A patch that mixes oily side chains with polar and charged ones poses a double problem: a binder has to cover the nonpolar surface while finding partners for any polar groups it hides from water. This site, assembled from helices, strands and loops, was such a patch. It belonged to a PTS EIIA type-2 domain-containing protein from Mammaliicoccus, possibly just one domain of it, and the binder was a nanobody. All structures, and all verdicts on whether a mutation helped, hurt or made no difference, were computed rather than measured.

Target sequence: MNKNLFHEIQTKNTLYQDVIKEIGHQLKKDNTIKSHDNYFQEVLSREKDGNIEIFPEVILPHIQSENILETTIYLIKGKNDLIKWHNKPLKLIVLLNLKPNEDPEVLIEIQTFMRNLAEESYVETLIK

Starting nanobody: QVQLVESGGGLVQPGGSLRLSCAASGFNFILLDMYWVRQAPGKGPEWLSHMELLGVSTKYTDSVKGRFTISRDNAKNTLYLQMNSLKPDDTAVYYCVAQEPFRTSKYYWGQGTQVTVSS

A model of the two together, with the target as the first chain:
């Protein structure tokens, strides 16, 4: 996987909202987003646009906005305990941060990854 | 609840143009593979054009290539089909179709909009 695009995180946080705050802080620290507060609000409001659960215990929160300076995908798992989202445990969070007008080659890489997520065996390799 | 609503159909003379719109709601629009499909009376469905997820690329069947253009407006969650140089053979009900990248066996269909090309 492209190391500039894909980031693997094991977090000690056990609540989804706290995980998003942790990631937003890291993204702001790395200058990959403009505003931490806008990032948090954009990610949490994403659920209003549709269901983010793609498999049991696997969610794909995703945003595209002017707040995103660099496109990233975060693969997030709980370190000791599973992360809770709406009181349900999660095995994996796939967090997509997409800048506007991204390079077609980057979009193709993301497309390939997203099509692989349609395969349960591939998703299991990400969970392990 | 997910919904696709087509509009912009109507009666047009040969050689004319129409622009179809498909308003999507309840989907994450940027992650959808989206299609335009038409069905003429007494015929099976013809898959005309494909906009790949994230807007990576577009594809057309030979019968419409060069005359029809698929496009999208992510801010409005809307897919378009610009149809130029229309022929009587283009007469059909036109459907907007969406497919989620993680459930490749499930297609969501709009209700369709009628396009009639006649003198």
């Amino acid at each position: 996987m492209n190391k500039n695009l894909f980031h693997e995180i094991q977090t000690k946080n056990t609540l989804y909202q706290d995980v998003i705050k942790e990631i937003g802080h890291q993204l702001k620290k790395d200058n990959t987003i403009k505003s931490h507060d806008n990032y948090f609000q954009e990610v949490l409001s994403r659920e209003k646009d549709g269901n983010i659960e793609i498999f049991p215990e696997v969610i794909l929160p995703h945003i595209q906005s002017e707040n995103i300076l660099e496109t990233t995908i975060y693969l997030i798992k709980g370190k000791n305990d599973l992360i809770k989202w709406h009181n349900k445990p999660l095995k994996l969070i796939v967090l997509l941060n997409l800048k506007p007008n991204e390079d077609p080659e980057v979009l193709i890489e993301i497309q390939t990854f997203m099509r692989n997520l349609a395969e349960e065996s591939y998703v299991e390799t990400l969970i392990k | 609840q997910v919904q696709l609503v087509e509009s912009g159909g109507g009666l047009v003379q040969p050689g004319g143009s129409l622009r179809l719109s498909c308003a999507a709601s309840g989907f994450n629009f940027i992650l959808l593979d989206m299609y335009w499909v038409r069905q003429a009376p007494g015929k099976g469905p013809e898959w005309l054009s494909h906009m790949e997820l994230l807007g990576v690329s577009t594809k057309y069947t030979d019968s419409v290539k060069g005359r029809f253009t698929i496009s999208r407006d992510n801010a409005k969650n809307t897919l378009y089909l610009q149809m130029n140089s229309l022929k009587p053979d283009d007469t059909a009900v036109y459907y907007c179709v969406a497919q989620e990248p993680f459930r490749t066996s499930k297609y969501y269909w709009g209700q369709g909009t009628q396009v009639t090309v006649s003198s």

Numbering runs sequentially along each chain, without an antibody scheme. In the starting model, the nanobody's CDR1 placed N28 and L31 against target H62 and paired D33 with target R115. In CDR2, L53, L54 and V56 lay along the target helix spanning L107 to R115, and E52 hydrogen-bonded to its Q111. In CDR3, F102 rested among target I54, L60, M114 and L117. Each step mutated the best design so far.

The F29->L variant, changed in CDR1, was predicted to show stronger binding than the starting design. Neither side chain touched the target consistently, so contacts did not explain the gain, although leucine may have suited the loop's own packing. The mutation was kept.

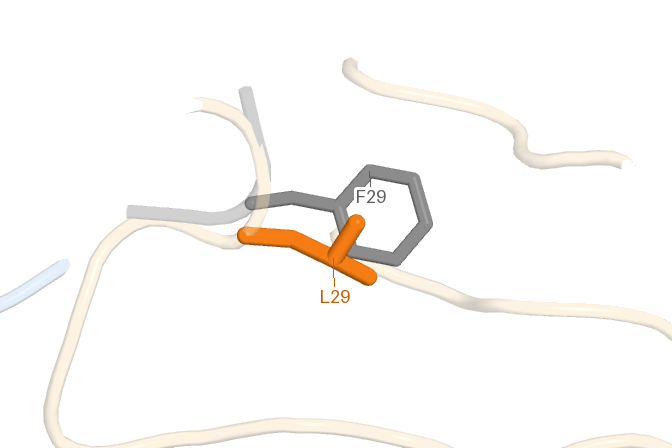
F29->L, with no target residue near enough to draw; close-ups show the old side chain in gray, the new one in orange and target residues in blue. In every panel, a dashed line is a polar contact in that particular model; only those that persist from model to model count as bonds in the text.

K106->R, in CDR3, appeared inconsequential for predicted binding. It exchanged one long, positive side chain for another, and neither had a steady partner on the target. Lysine stayed.

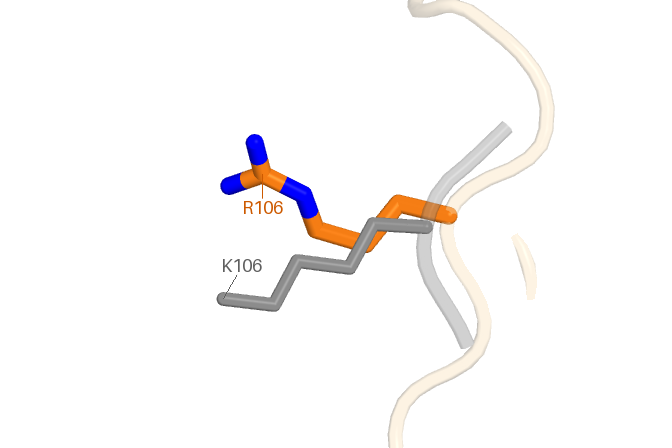
K106->R, with no target residue close enough to show.

The L53->H + F102->I variant probably bound far worse, according to the modelling, and was dropped. It could not be placed reliably on the target. L53 had packed against target Q111, M114 and R115, and F102 against the neighboring nonpolar cluster. Histidine brought polarity and isoleucine removed a broad ring, and either might have been responsible.

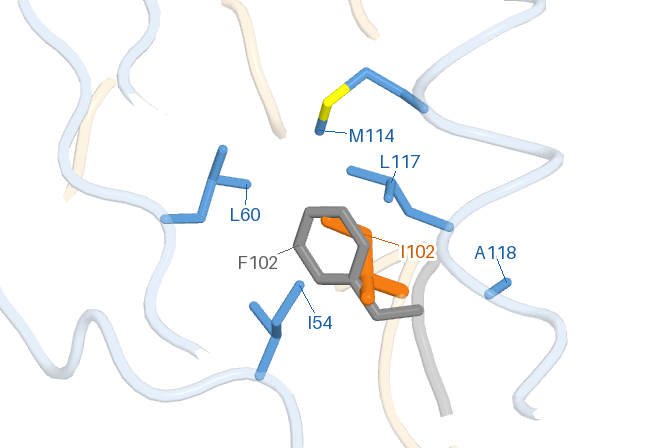
F102->I with target I54, L60, M114, L117 and A118.

The I30->S variant was expected to show much weaker binding than the best design so far. I30, in CDR1, had leaned on target Q64, whereas the serine variant had no trustworthy bound arrangement. Serine was perhaps too short to reach that strand, and it was rejected.

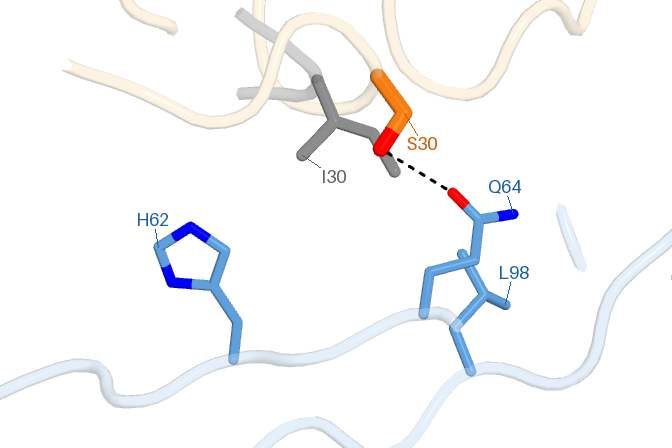
I30->S with target H62, Q64 and L98.

I30->G appeared severely detrimental to computed binding. Again the complex was uncertain. Glycine removed the side chain that had met target Q64 and may also have loosened the loop. Isoleucine remained.

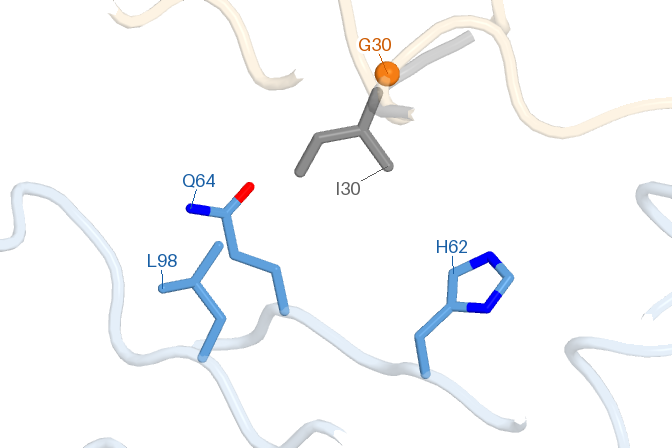
I30->G laid onto the earlier design's pose, with target H62, Q64 and L98.

The F102->Y + K106->R variant probably bound better, by prediction, and both mutations were carried forward. Tyrosine preserved the ring's packing against target I54, L60, M114 and L117, while R106 still had no steady contact. Nearby, the nanobody's P101 now met target M114, and its R103 hydrogen-bonded to the backbone of target E53. Because K106->R alone had been neutral, tyrosine was the likelier cause, perhaps by reseating CDR3, though it was not tested separately.

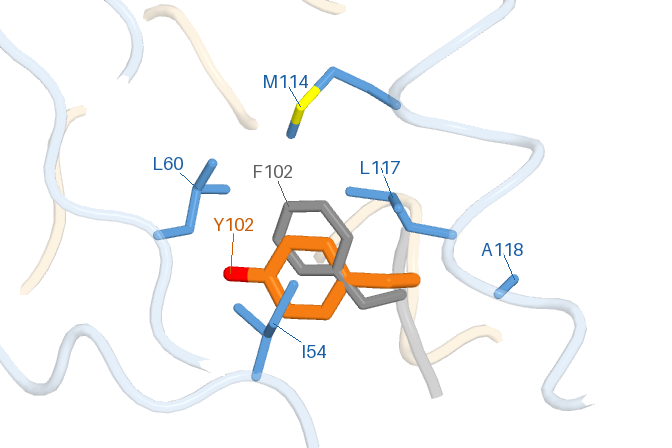
F102->Y with target I54, L60, M114, L117 and A118.

The Y102->P variant was predicted to bind far more weakly than the best design so far and was discarded. No dependable complex emerged. Proline's small ring presumably could not cover target I54, L60, M114 and L117 as tyrosine had, and it also constrained the backbone.

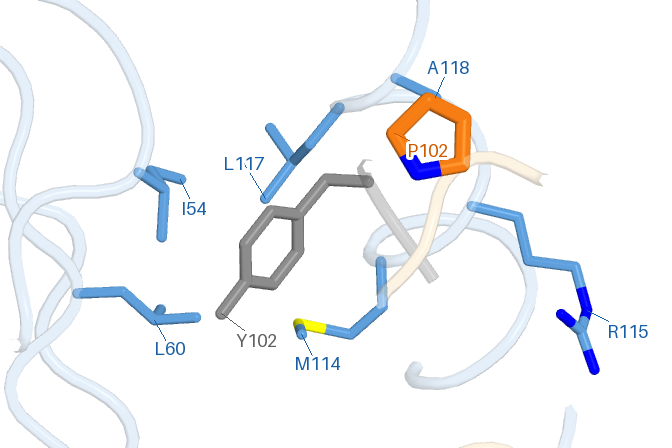
Y102->P laid onto the earlier design's pose, with target I54, L60, M114, R115, L117 and A118.

L53->Y + V56->S appeared very harmful to modelled binding, and neither was kept. L53 had covered target Q111 and M114, and V56 had lain against target L107, I108 and Q111, but the variant's position on the target was unresolved. Crowding by tyrosine and loss of nonpolar surface with serine were both plausible causes.

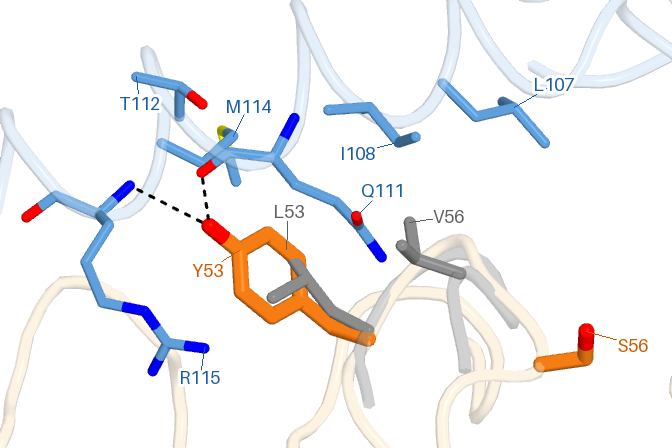
L53->Y + V56->S with target L107, I108, Q111, T112, M114 and R115.

The V56->A variant probably bound worse, in the computed comparison. Alanine only grazed target L107 and Q111 and no longer reached I108. The nanobody's L54 also lost its packing on target Q111, although the backbone of its L53 gained a hydrogen bond to that residue. Valine's two methyl groups seemed to fill useful space against the helix, and valine was retained.

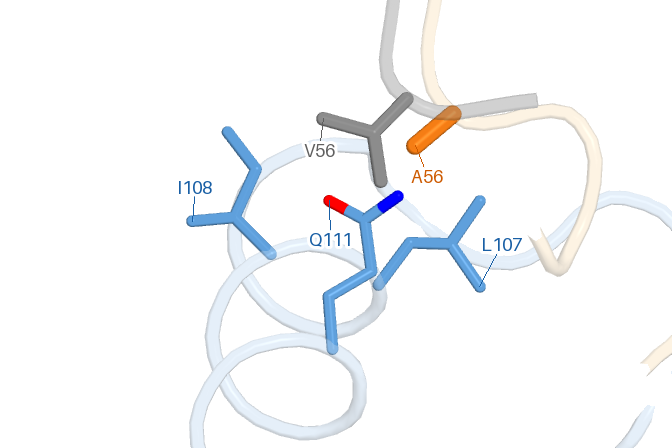
V56->A with target L107, I108 and Q111.

The I30->E variant was expected to show binding on par with the best design so far. Isoleucine, by now just brushing target Q64 and L98, gave way to a glutamate that hydrogen-bonded to Q64. Elsewhere, the nanobody's N28 gained a hydrogen bond to target H62 and its E52 a salt bridge to target R115, while its L54 slipped off target Q111. Taken with serine and glycine, this suggested that side-chain reach mattered more here than oiliness. With no clear gain, I30 stayed.

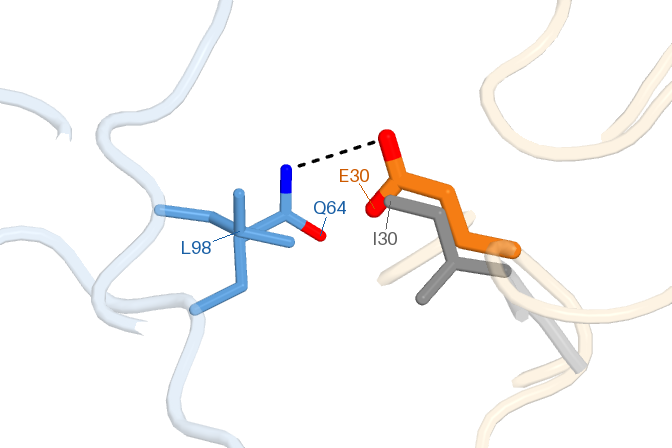
I30->E with target Q64 and L98.

L53->S + P101->I appeared detrimental to predicted binding and was set aside. Serine replaced leucine's packing on target Q111 and M114 with a hydrogen bond to Q111. Isoleucine extended proline's contact with target M114 to Q111 and R115. The nanobody's I30 gained packing on target L98, but its Y102 lost target L117. Either lost nonpolar cover or a reshaped CDR3 could have outweighed the new contacts.

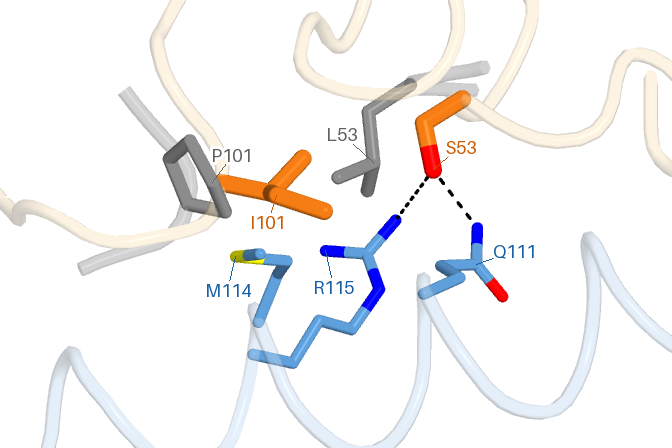
L53->S + P101->I with target Q111, M114 and R115.

The T104->P variant probably bound better, as modelled, and became the best design so far. Threonine had made no lasting contact, whereas proline settled against target A118. The nanobody's E52 gained a salt bridge to target R115, although its L54 left target Q111 and its R103 lost the bond to target E53. Proline plausibly helped by covering a small nonpolar spot and stiffening CDR3.

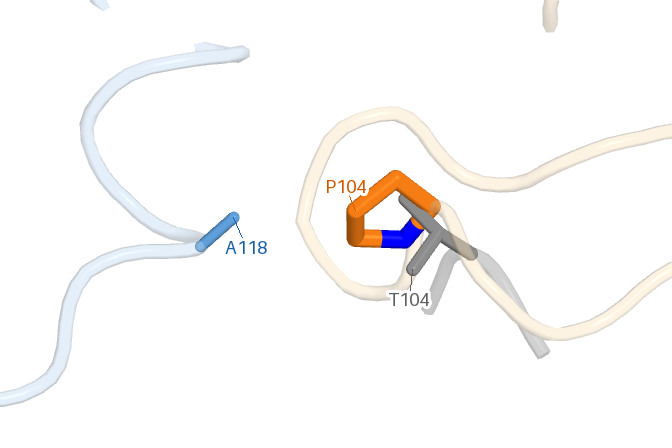
T104->P with target A118.

The L31->Q + R103->P variant was predicted to show far weaker binding than the best design so far and was rejected. It lacked a convincing bound position. L31 had packed on target H62 and L96, and R103 had been hydrogen-bonding to the backbone of target I54. Glutamine made the first position polar, while proline, unable to donate a hydrogen bond, also restricted the loop. Their effects could not be separated.

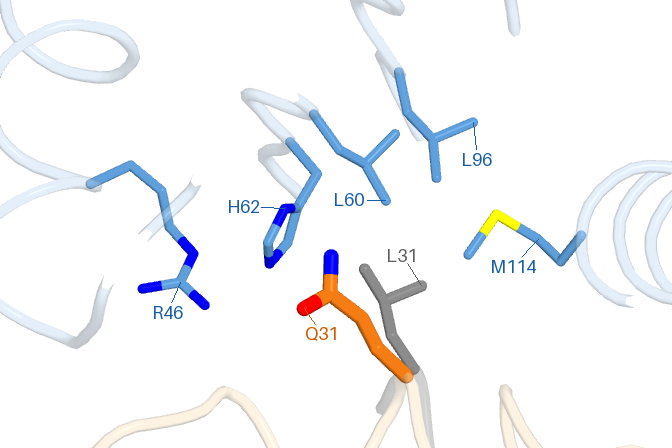
L31->Q laid onto the earlier design's pose, with target R46, L60, H62, L96 and M114.

L31->Y + R103->K appeared unfavorable for computed binding and was not adopted. Tyrosine spread beyond target H62 and L96 to I63, Q64, L98 and M114, hydrogen-bonding to the backbone of I63 and Q64. Lysine, however, lost arginine's bond to target I54 and scarcely reached target E53. The nanobody's L54 and Y102 regained target Q111 and L60, respectively, but its N28 lost packing on target H62, its E52 lost the bridge to target R115, and its Y102 left target F55. A wider footprint at one position had not ensured a better interface overall.

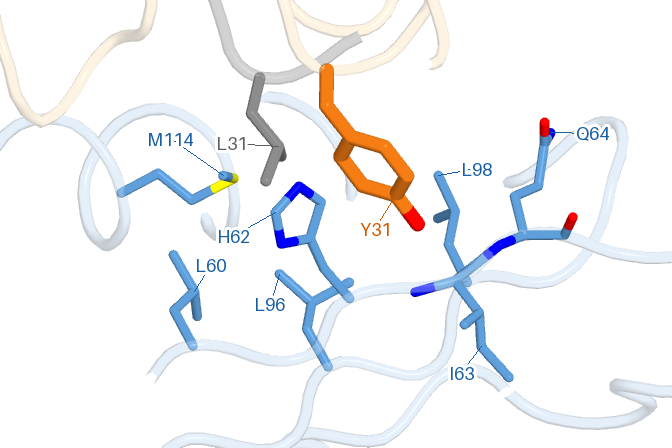
L31->Y with target L60, H62, I63, Q64, L96, L98 and M114.

The Y102->A variant probably bound far worse, judging by the prediction, so tyrosine stayed. The ring had covered target I54, F55, M114 and L117, whereas alanine made only glancing contact with I54 and A118. CDR2 packing shifted along the helix, and the nanobody's E52 and P101 both lost their contacts with target R115. Together with the proline result, this suggested that a large ring anchored CDR3.

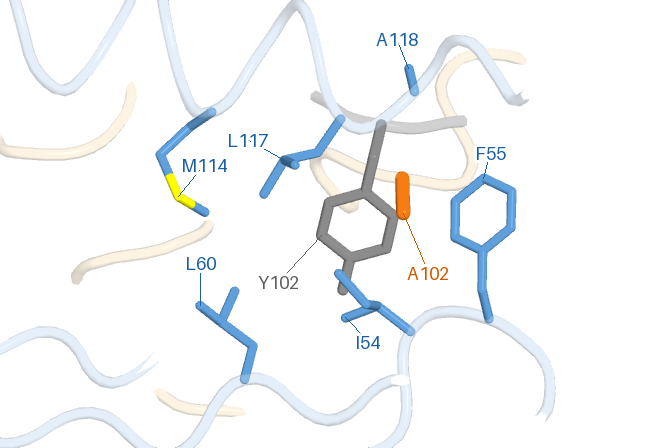
Y102->A with target I54, F55, L60, M114, L117 and A118.

The P101->E variant was expected to show much weaker binding than the best design so far and was dropped. Glutamate kept proline's packing on target M114 and R115 and added a salt bridge to R115. However, the nanobody's D33 lost its own bridge to that arginine, and its Y102 lost target F55. The new acid seemed to compete for a partner already taken, and removing proline may have relaxed the loop.

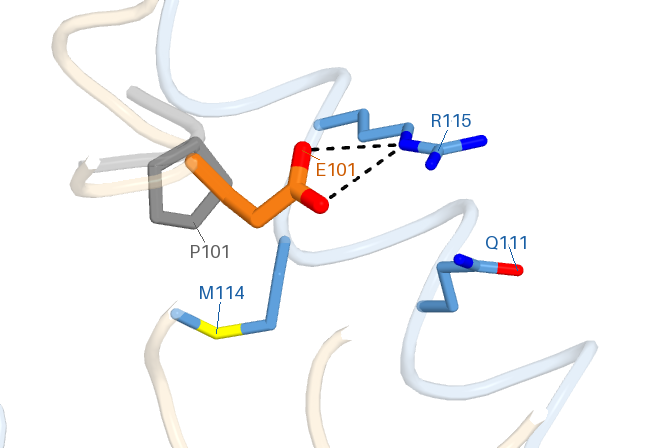
P101->E with target Q111, M114 and R115.

D33->Q appeared strongly detrimental to predicted binding. The salt bridge to target R115 became a neutral hydrogen bond, with no other contact changes noted. This pointed to the negative charge as important, although glutamine is also longer. Aspartate was retained.

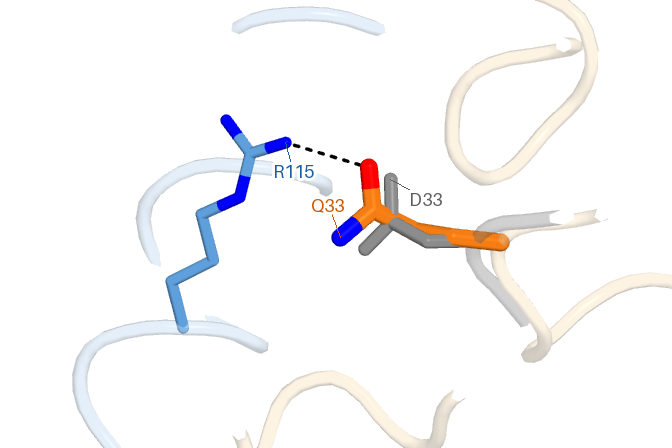
D33->Q with target R115.

The L54->V variant probably bound worse, according to the computation. The nanobody's leucine had packed against target L107 and I110, but valine touched only L107. It was presumably too short to span both, and leucine remained.

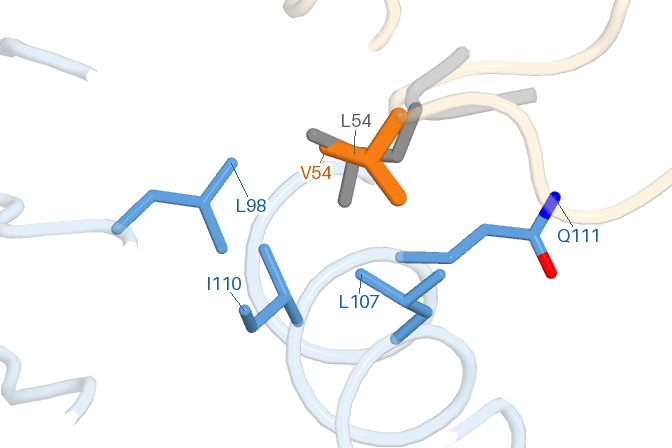
L54->V with target L98, L107, I110 and Q111.

The best design overall carried F29->L + F102->Y + T104->P + K106->R. Its predicted binding was far better than that of the start, and its interface was modelled with confidence.

Final nanobody: QVQLVESGGGLVQPGGSLRLSCAASGFNLILLDMYWVRQAPGKGPEWLSHMELLGVSTKYTDSVKGRFTISRDNAKNTLYLQMNSLKPDDTAVYYCVAQEPYRPSRYYWGQGTQVTVSS

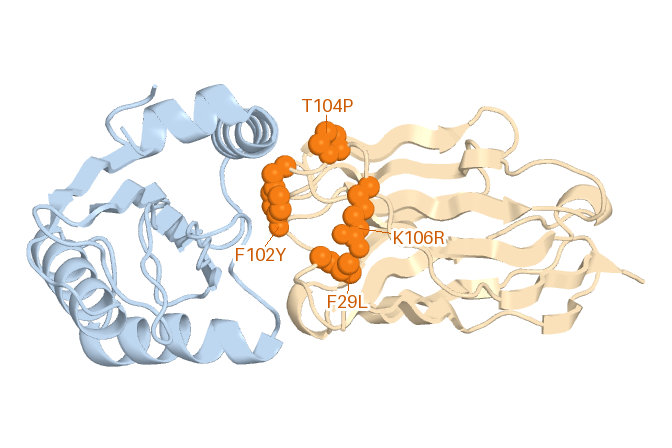
The final complex, with the target in pale blue, the nanobody in pale orange and the side chains that differ from the start as orange spheres.

For this target, the predictions favored an aromatic ring at nanobody position 102, apparently best as tyrosine, against target I54, F55, M114 and L117. They favored prolines nearby, at 101 over target M114 and R115 and at 104 over A118. Target R115 was best served by the acid at nanobody position 33, joined by E52, and the helix from L107 to M114 by aliphatic CDR2 side chains with enough reach, leucine at 54 and valine at 56. In CDR1, they favored leucine at 29, for reasons the contacts did not reveal, and isoleucine or glutamate at 30. The nanobody's L31, L53 and R103 also looked worth keeping, though each was only ever changed alongside another residue. The predictions argued against small residues at nanobody positions 30 and 102, shorter ones at 54 and 56, loss of the charge at 33, and a competing acid at 101.